# Side-chain swaps in a minibinder against dTDP-glucose 4,6-dehydratase

An arginine stands out at this site, a long, charged side chain on a strand otherwise made of valine, threonine, isoleucine and cysteine. The strand belongs to the target, dTDP-glucose 4,6-dehydratase from Bacillota, and the design set against it is an 87-residue minibinder. All structures and outcomes here are computed rather than measured, so every effect on binding is a prediction.

Target sequence: MVRAYHETFGLPVTITRCSNNYGPFHFPEKLIPLTISRVLNDEKVPVYGDGKNIRDWLHVFDHCAAIDLVLHEGVNGEVYNVGGHNERTNLEVVKTIISALGKSEDLIEFVTDRLGHDKRYAIDPTKLEKLGWKPTYTFETGIAQTIDWYLNNKWWWEQISGE

Starting binder sequence: MDFWSLQIPIYKYTDDPDNNDVEVVIFKLPPSLGRAFKSGQDVKDFFQSYIRNYVKKLPYEEYRVYLELKDENGNLRRKLIFIQKKQ

Folding the sequences together gives this model.
């Protein structure tokens, strides 16, 4: 088998596995950056189905802290699940952003749900939490920081869309 | 305590914009190995087989794998390394 020539089993590798990251530096097609951009431009915000799908939203800086902890104290070959403890429906997320930007919920446009779209929140973060990791962002503080970042870093959207 | 770390985020490809699940593969390497890489292409060539084999074990139909770099101003840049579809 090829595993010996790739040396993958001999490499000091750890893995973090998390659900929905948000915050600075995310691609504009993802829910939170897309919503911010569309609301700022008075454009419709697509919400799939009834918007009641629930995700655990992990602020990227909390994920970075988890990566740093695992890099220094993690066990090679192990996977560390990371959870933000911030369960929200997609509709709650969109409404929070609209309200924070002072716009109307008339911007919400419900669209047909996709096949294979799944609600999942089956991440057990016990292994990471035993290393002492805890999320430091609430949804409220994390969304506020994220909105402020995108408002002050419009070059990020230009770079990503740079055609 | 000296090491060189390489972090490779793997994003699930989906037409669901509210899914931003990510797994980060973290390599903790001796600094001498890190200094041997001379470009982003060298990094891709060295780790691509490991990442492709790892992605095949994940439960989604398609993955996009990026290399994340910081530019001289500290701003994050992402470069797409490859797309992996399960066939």
């Amino acid at each position: 088998m090829v595993r010996a020539y790739h040396e993958t089993f001999g490499l000091p590798v750890t893995i973090t596995r998390c659900s929905n990251n948000y915050g600075p530096f995310h691609f504009p097609e993802k829910l939170i950056p897309l919503t911010i951009s569309r609301v700022l431009n008075d454009e419709k915000v697509p919400v799939y189905g009834d918007g009641k799908n629930i995700r655990d939203w992990l602020h990227v800086f909390d994920h970075c802290a988890a990566i740093d902890l695992v890099l220094h104290e993690g066990v090679n070959g192990e996977v560390y699940n990371v959870g933000g403890h911030n369960e929200r429906t997609n509709l709650e997320v969109v409404k929070t952003i609209i309200s924070a930007l002072g716009k109307s919920e008339d911007l919400i446009e419900f669209v047909t749900d996709r096949l294979g779209h799944d609600k999942r929140y089956a991440i057990d973060p016990t292994k990471l939490e035993k290393l002492g990791w805890k999320p430091t962002y609430t949804f409220e503080t994390g969304i506020a920081q994220t909105i402020d970042w995108y408002l002050n870093n419009k070059w990020w959207w230009e770079q990503i869309s740079g055609e | 305590m000296d090491f060189w770390s390489l972090q490779i985020p793997i994003y699930k490809y989906t037409d669901d914009p509210d899914n931003n699940d990510v797994e980060v593969v973290i390599f903790k390497l001796p600094p001498s190995l890190g200094r041997a890489f001379k470009s982003g292409q060298d990094v891709k060539d060295f780790f691509q087989s490991y990442i492709r084999n790892y992605v095949k074990k994940l439960p989604y139909e398609e993955y996009r794998v990026y290399l994340e770099l910081k530019d001289e101003n500290g701003n994050l840049r992402r470069k797409l390394i490859f797309i992996q579809k399960k066939q």

The variants form a ranked series. Each step alters the parent, meaning the best design so far, and its swaps carry forward only if the variant ranks higher.

## 1. P17V

The swap P17V replaces a proline in a binder loop. The parent, here the starting design, cannot be placed reliably on the target, so no partners can be assigned to P17. The variant ranks lower. Its placement is also uncertain, and contacts do not explain the result. Proline restricts the backbone, and valine may leave the loop less well organized.

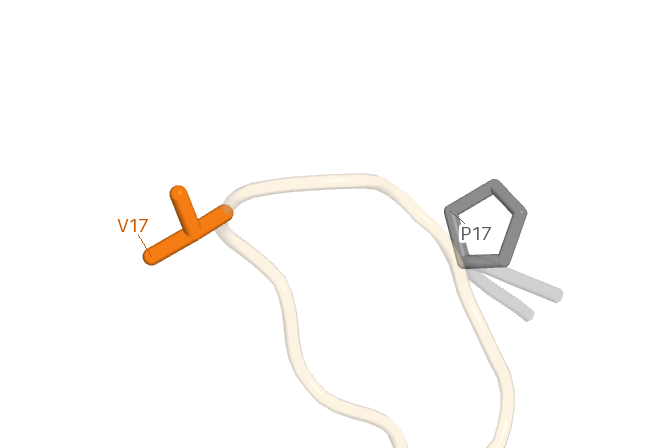
P17V, with the old binder laid onto the new pose, the old side chain in gray and the new one in orange; target residues, blue in close-ups, are too distant to be drawn here. Dashes in these pictures mark polar contacts in a single prediction; some don't hold up in repeat predictions, and the text doesn't count them.

## 2. D15W

In the same loop, D15W exchanges a small acidic residue, whose contacts are unknown, for the largest aromatic one. This swap is computed to be unfavorable. No dependable pose emerges to show why, although a large hydrophobic ring can be costly in a loop that offers it nowhere to bury.

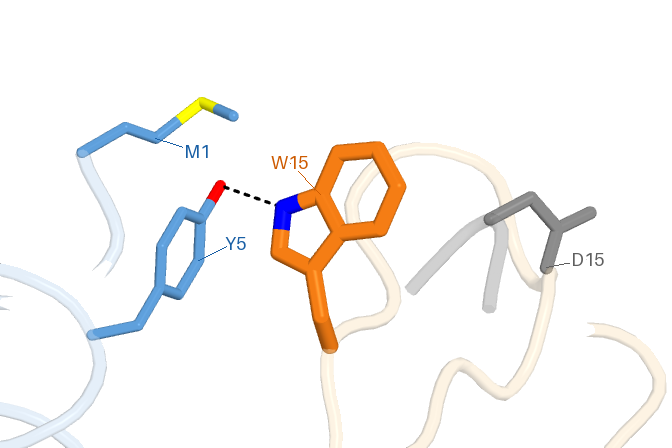
D15W, with the old binder laid onto the new pose and target M1 and Y5 drawn.

## 3. E23M

E23M puts a neutral, flexible methionine on the binder's second strand, where the glutamate has no assignable partner. The variant underperforms the parent in silico. With neither design firmly placed, the idea that this position benefits from a negative charge is only a conjecture at this step.

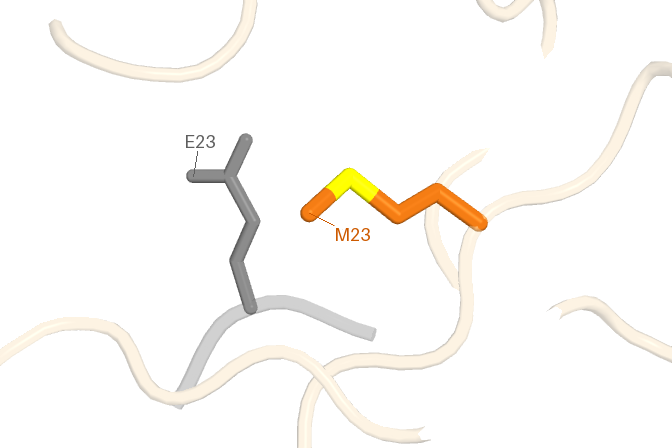
E23M, with the old binder overlaid on the new pose and no target residue near enough to draw.

## 4. K28Q

Farther along the second strand, K28Q keeps a long polar side chain but removes its positive charge. What the lysine touches in the parent is unresolved. Glutamine ranks lower, and the starting design stays in place. The variant has no trustworthy pose either, leaving the cause open.

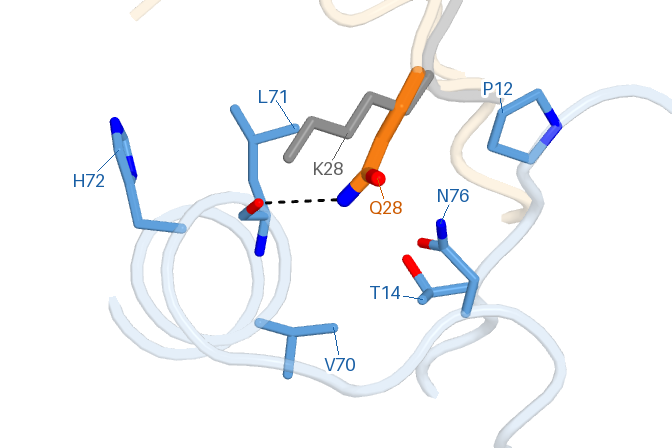
K28Q, shown with target P12, T14, V70, L71, H72 and N76.

## 5. D18N

D18N converts a binder loop aspartate, again without defined contacts, into its neutral amide. The two designs rank about level, and the swap is not kept. Their similar side-chain shapes may account for this, but a tie between uncertainly placed designs says little about the value of the charge in a formed interface.

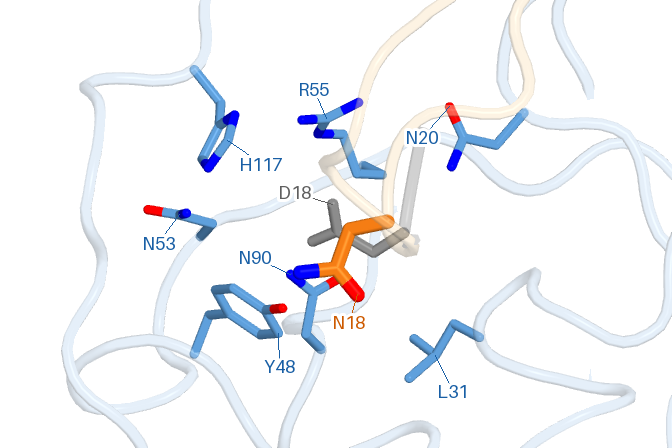
D18N, shown with target N20, L31, Y48, N53, R55, N90 and H117.

## 6. V25Y

V25Y replaces a compact valine on the binder's second strand with a bulky tyrosine. The valine's partners cannot be read from the parent. The change is computed to be unfavorable. The complex remains ill defined, so the reason is speculative: valine's branched side chain suits a strand, and tyrosine may need more room than the position allows.

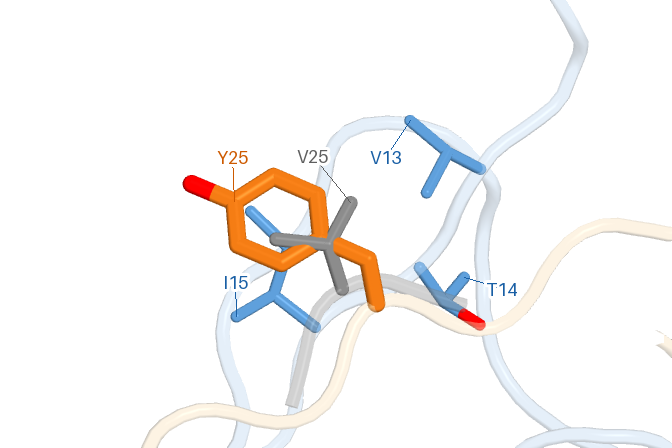
V25Y, shown with target V13, T14 and I15.

## 7. L76K

L76K introduces a positive charge in a loop toward the binder's C-terminus, where the leucine has no established contacts. The ranking is essentially unchanged, and leucine stays. Lysine brings no reliable pose, so the step reveals no preference between a hydrophobic and a charged residue in this background.

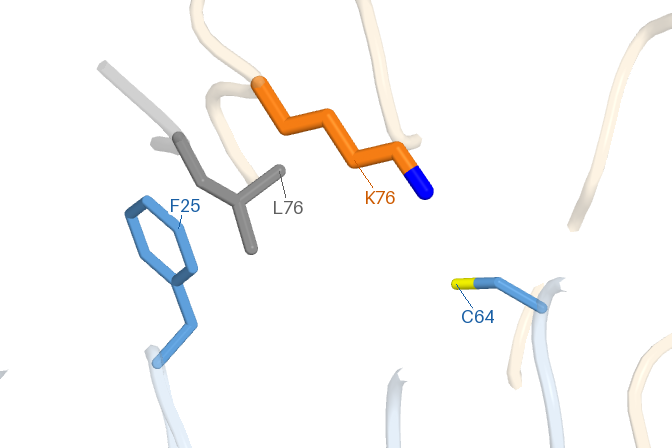
L76K, shown with target F25 and C64.

## 8. K28L

K28L returns to the binder's second-strand lysine, still without known partners, and makes it hydrophobic. Leucine underperforms in silico, and the binder's position remains unsettled. Since both a polar and a nonpolar neutral replacement fall behind, lysine's charge or reach may matter, although no contact confirms it.

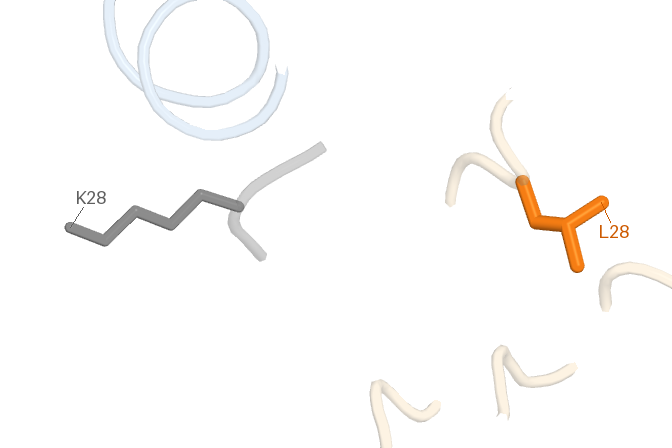
K28L, with the old binder laid onto the new pose and no target residue within drawing range.

## 9. D21E

D21E lengthens an acidic side chain by one methylene in the loop just before the binder's second strand. The aspartate has no contacts that can be trusted. This variant ranks higher and becomes the parent.

The binder now has a defined position on the target, with E21 only grazing target C18, S19 and N20. Such light contact does not explain the gain. One possibility is that glutamate, which generally accepts an extended backbone more readily than aspartate, helps the neighboring strand line up with the target.

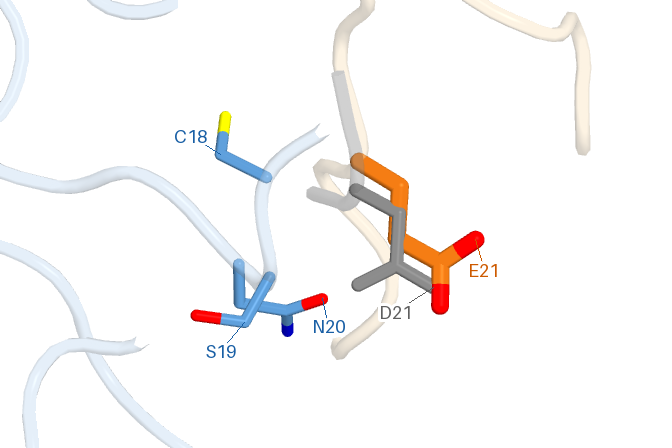
D21E, shown with target C18, S19 and N20.

## 10. Y54E

Y54E places an acid on the binder's second helix. In the parent, Y54 rests against target I15 and hydrogen bonds to target R17, the arginine of the strand. The swap is computed to be unfavorable and is dropped.

With glutamate, the binder can no longer be placed with confidence. An acid might seem a natural partner for arginine, but it cannot cover an isoleucine as an aromatic ring does, and losing that cover is a likely cause.

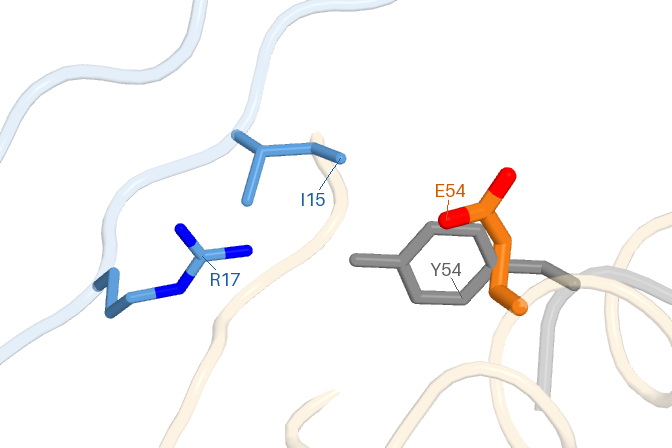
Y54E, shown with target I15 and R17.

## 11. E23D

E23D shortens a second-strand acid that lies against target R17 and forms a salt bridge with it. The variant outperforms the parent in silico, so D23 is carried forward with E21.

Aspartate keeps both the packing and the salt bridge, and the contacts alone do not distinguish the designs. The shorter side chain may hold its carboxylate by the arginine with less loss of freedom. A preference for an acid here also agrees with the lower rank of methionine in step 3.

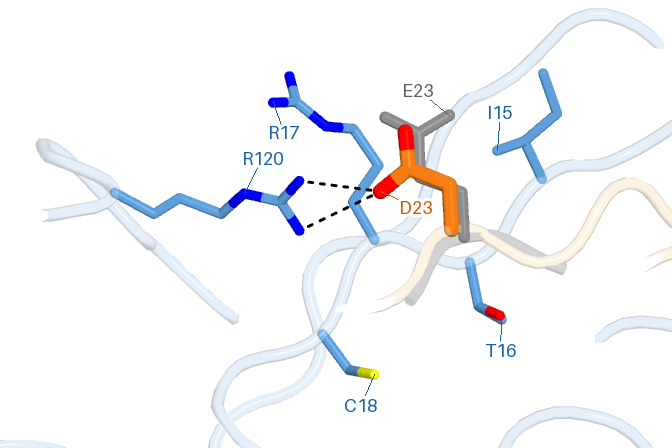
E23D, shown with target I15, T16, R17, C18 and R120.

## 12. E21D and Y66F

This step pairs E21D, which restores the original loop aspartate, with Y66F, which removes a hydroxyl on the binder's third strand. In the parent, E21 brushes target C18, S19, N20 and R55, while Y66 leans on target F27. The pair ranks lower, and neither swap is kept.

D21 hydrogen bonds to the backbone of target N20, but F66 makes no lasting contact. Binder D16 also loses its salt bridge to target R55 and its hydrogen bond to target H117, and binder V22 comes away from target N21. Step 9 suggests that the return to aspartate contributes, but the effect of Y66F cannot be separated from it.

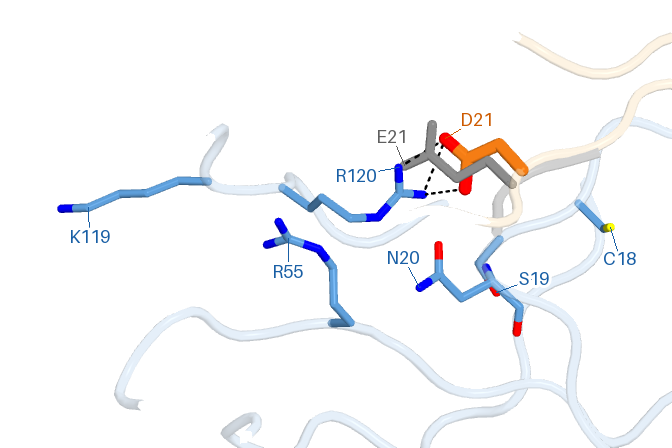
E21D, shown with target C18, S19, N20, R55, K119 and R120.

## 13. Y54F

Y54F keeps the ring on the binder's second helix and removes its hydroxyl. In the current parent, Y54 contacts target I15, with no steady hydrogen bond to target R17. Phenylalanine underperforms tyrosine in silico.

F54 still meets target I15, while binder K28 loses its hydrogen bond to the backbone of target L71. Together with step 10, this suggests that both ring and hydroxyl are useful. The hydroxyl may suit the polar surroundings of the arginine, although the local contacts do not establish that.

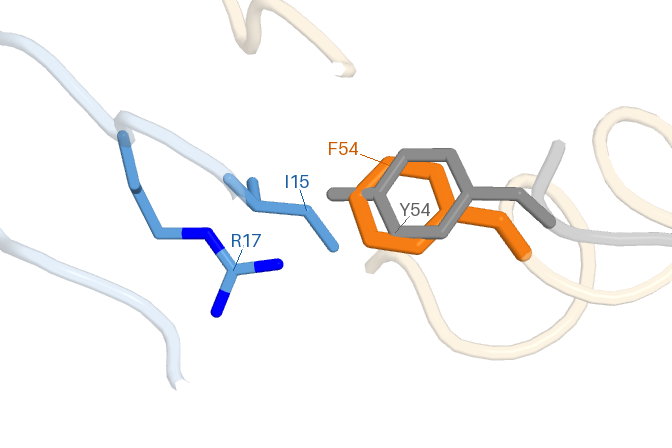
Y54F, shown with target I15 and R17.

## 14. I26L

I26L moves the branch point of a hydrophobic side chain on the binder's second strand. I26 pairs its backbone with target T14 and sets its side chain against target I67. The variant ranks about the same, and isoleucine is retained.

Leucine preserves those contacts and also reaches target V70 and L71, while binder L29 gains contact with target P12. This helical patch appears to accept either aliphatic shape, and added contacts do not necessarily raise predicted affinity.

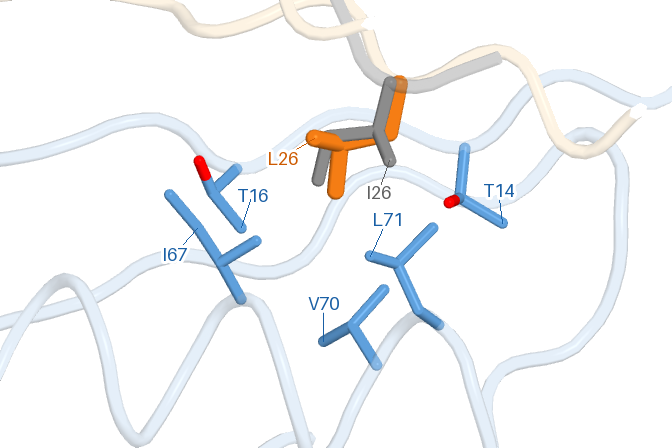
I26L, shown with target T14, T16, I67, V70 and L71.

## 15. L76F

L76F puts an aromatic ring at a binder loop position where leucine now touches target F25. The swap is computed to be favorable and joins the parent.

F76 lies against both target F25 and W156. Elsewhere, binder F47 gains contact with target L11, and binder V22 loses its packing against target C18. A broad ring plausibly fits these aromatic neighbors better than leucine does. The tie with lysine in step 7 comes from a parent with no settled pose, where this patch may not be engaged.

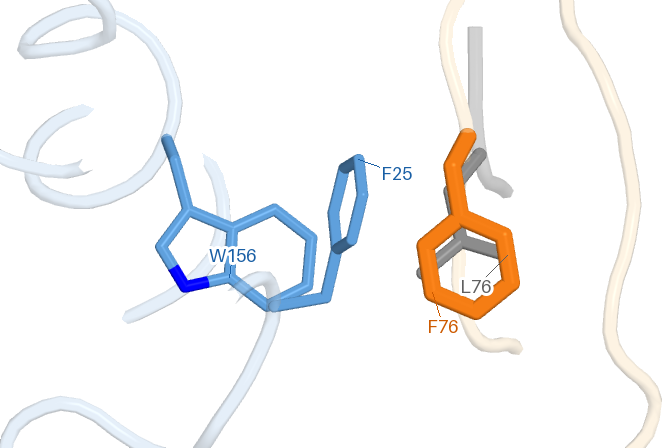
L76F, shown with target F25 and W156.

## 16. S49D

S49D adds a negative charge on the binder's second helix, at a serine with no persistent target contact. Neither design clearly outranks the other, so the parent stands.

Aspartate also stays clear of the target, although binder R77 picks up a contact with target Q159. Position 49 probably lies outside the interface, where either small polar residue is acceptable.

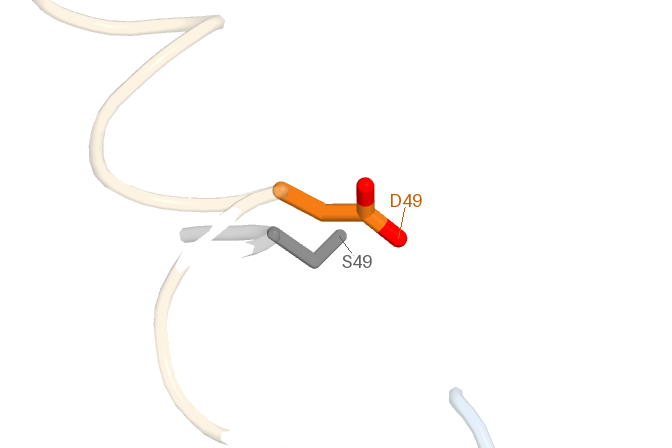
S49D, with no target residue close enough to be drawn.

## 17. N19I and R78L

N19I, in a binder loop, and R78L, on its fourth strand, each replace a polar side chain with an aliphatic one. N19 hydrogen bonds through its backbone to target K30. R78 hydrogen bonds to the backbone of target F25 and lies against target F27. Together the swaps rank higher, and both are carried forward.

I19 keeps the backbone bond to target K30, whereas L78 has no stable partner on the target. Binder E21, V22 and L29 gain packing against target S19, C18 and L11, respectively. In exchange, binder Y11 leaves target F27, binder Y50 leaves target V13, and binder K12 loses its salt bridge to target D118. The pattern suggests that the binder settles differently along the target strand, but neither swap can be credited alone.

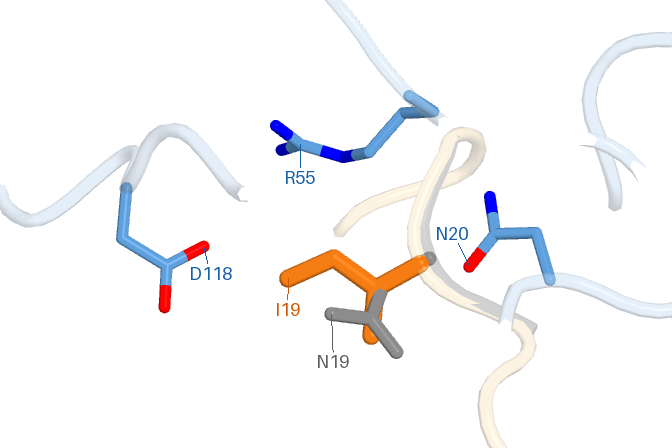
N19I, shown with target N20, R55 and D118.

## The resulting design and the target's preferences

The best design overall is the variant from step 17, which carries N19I, D21E, E23D, L76F and R78L. It ranks far higher than the start, and its interface is predicted with confidence.

Final binder sequence: MDFWSLQIPIYKYTDDPDINEVDVVIFKLPPSLGRAFKSGQDVKDFFQSYIRNYVKKLPYEEYRVYLELKDENGNFRLKLIFIQKKQ

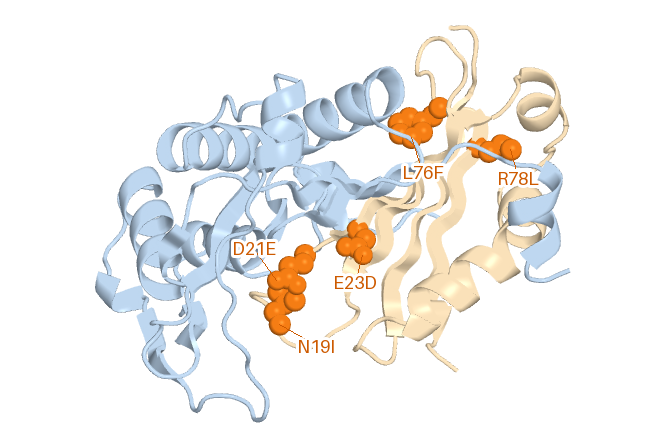
The whole final complex, with the target in pale blue, the binder in pale orange and the side chains that differ from the start as orange spheres.

The predictions favor a binder that pairs a strand with the target's own. Binder V22, V24, I26 and K28 form backbone hydrogen bonds with target C18, T16, T14 and P12, respectively. Hydrophobic side chains flank this pairing. On one side, binder V24 and I26 meet target I67, while binder F3 and I26 meet target L71. On the other, binder V25 covers target I15, binder F27, L29, L33 and F47 gather around target L11, and binder F46 and Y50 reach target F9 and Y5.

Polar contacts complete the modeled interface. Target R17 forms a salt bridge with binder D23 and a hydrogen bond with binder Y54, whose ring also covers target I15. The binder loop from P17 to E21 engages target N20, N21, K30 and L31, largely through its backbone. Binder D18 pairs with target R55, and binder R64 with target E29.

Among the side chains compared, the predictions favor a short acid at binder position 23, glutamate at 21 and tyrosine at 54, with either isoleucine or leucine at 26. Phenylalanine is favored at 76, although its aromatic contacts are not among the steady ones in the final model. I19 and L78 are supported only as a pair, and position 49 accepts serine or aspartate.

The predictions argue against removing either the ring or the hydroxyl of binder Y54, and against combining E21D with Y66F. More tentatively, because the comparisons lack a reliable pose, they also disfavor tryptophan at binder position 15, valine in place of P17, methionine at 23, tyrosine at 25, and glutamine or leucine in place of K28.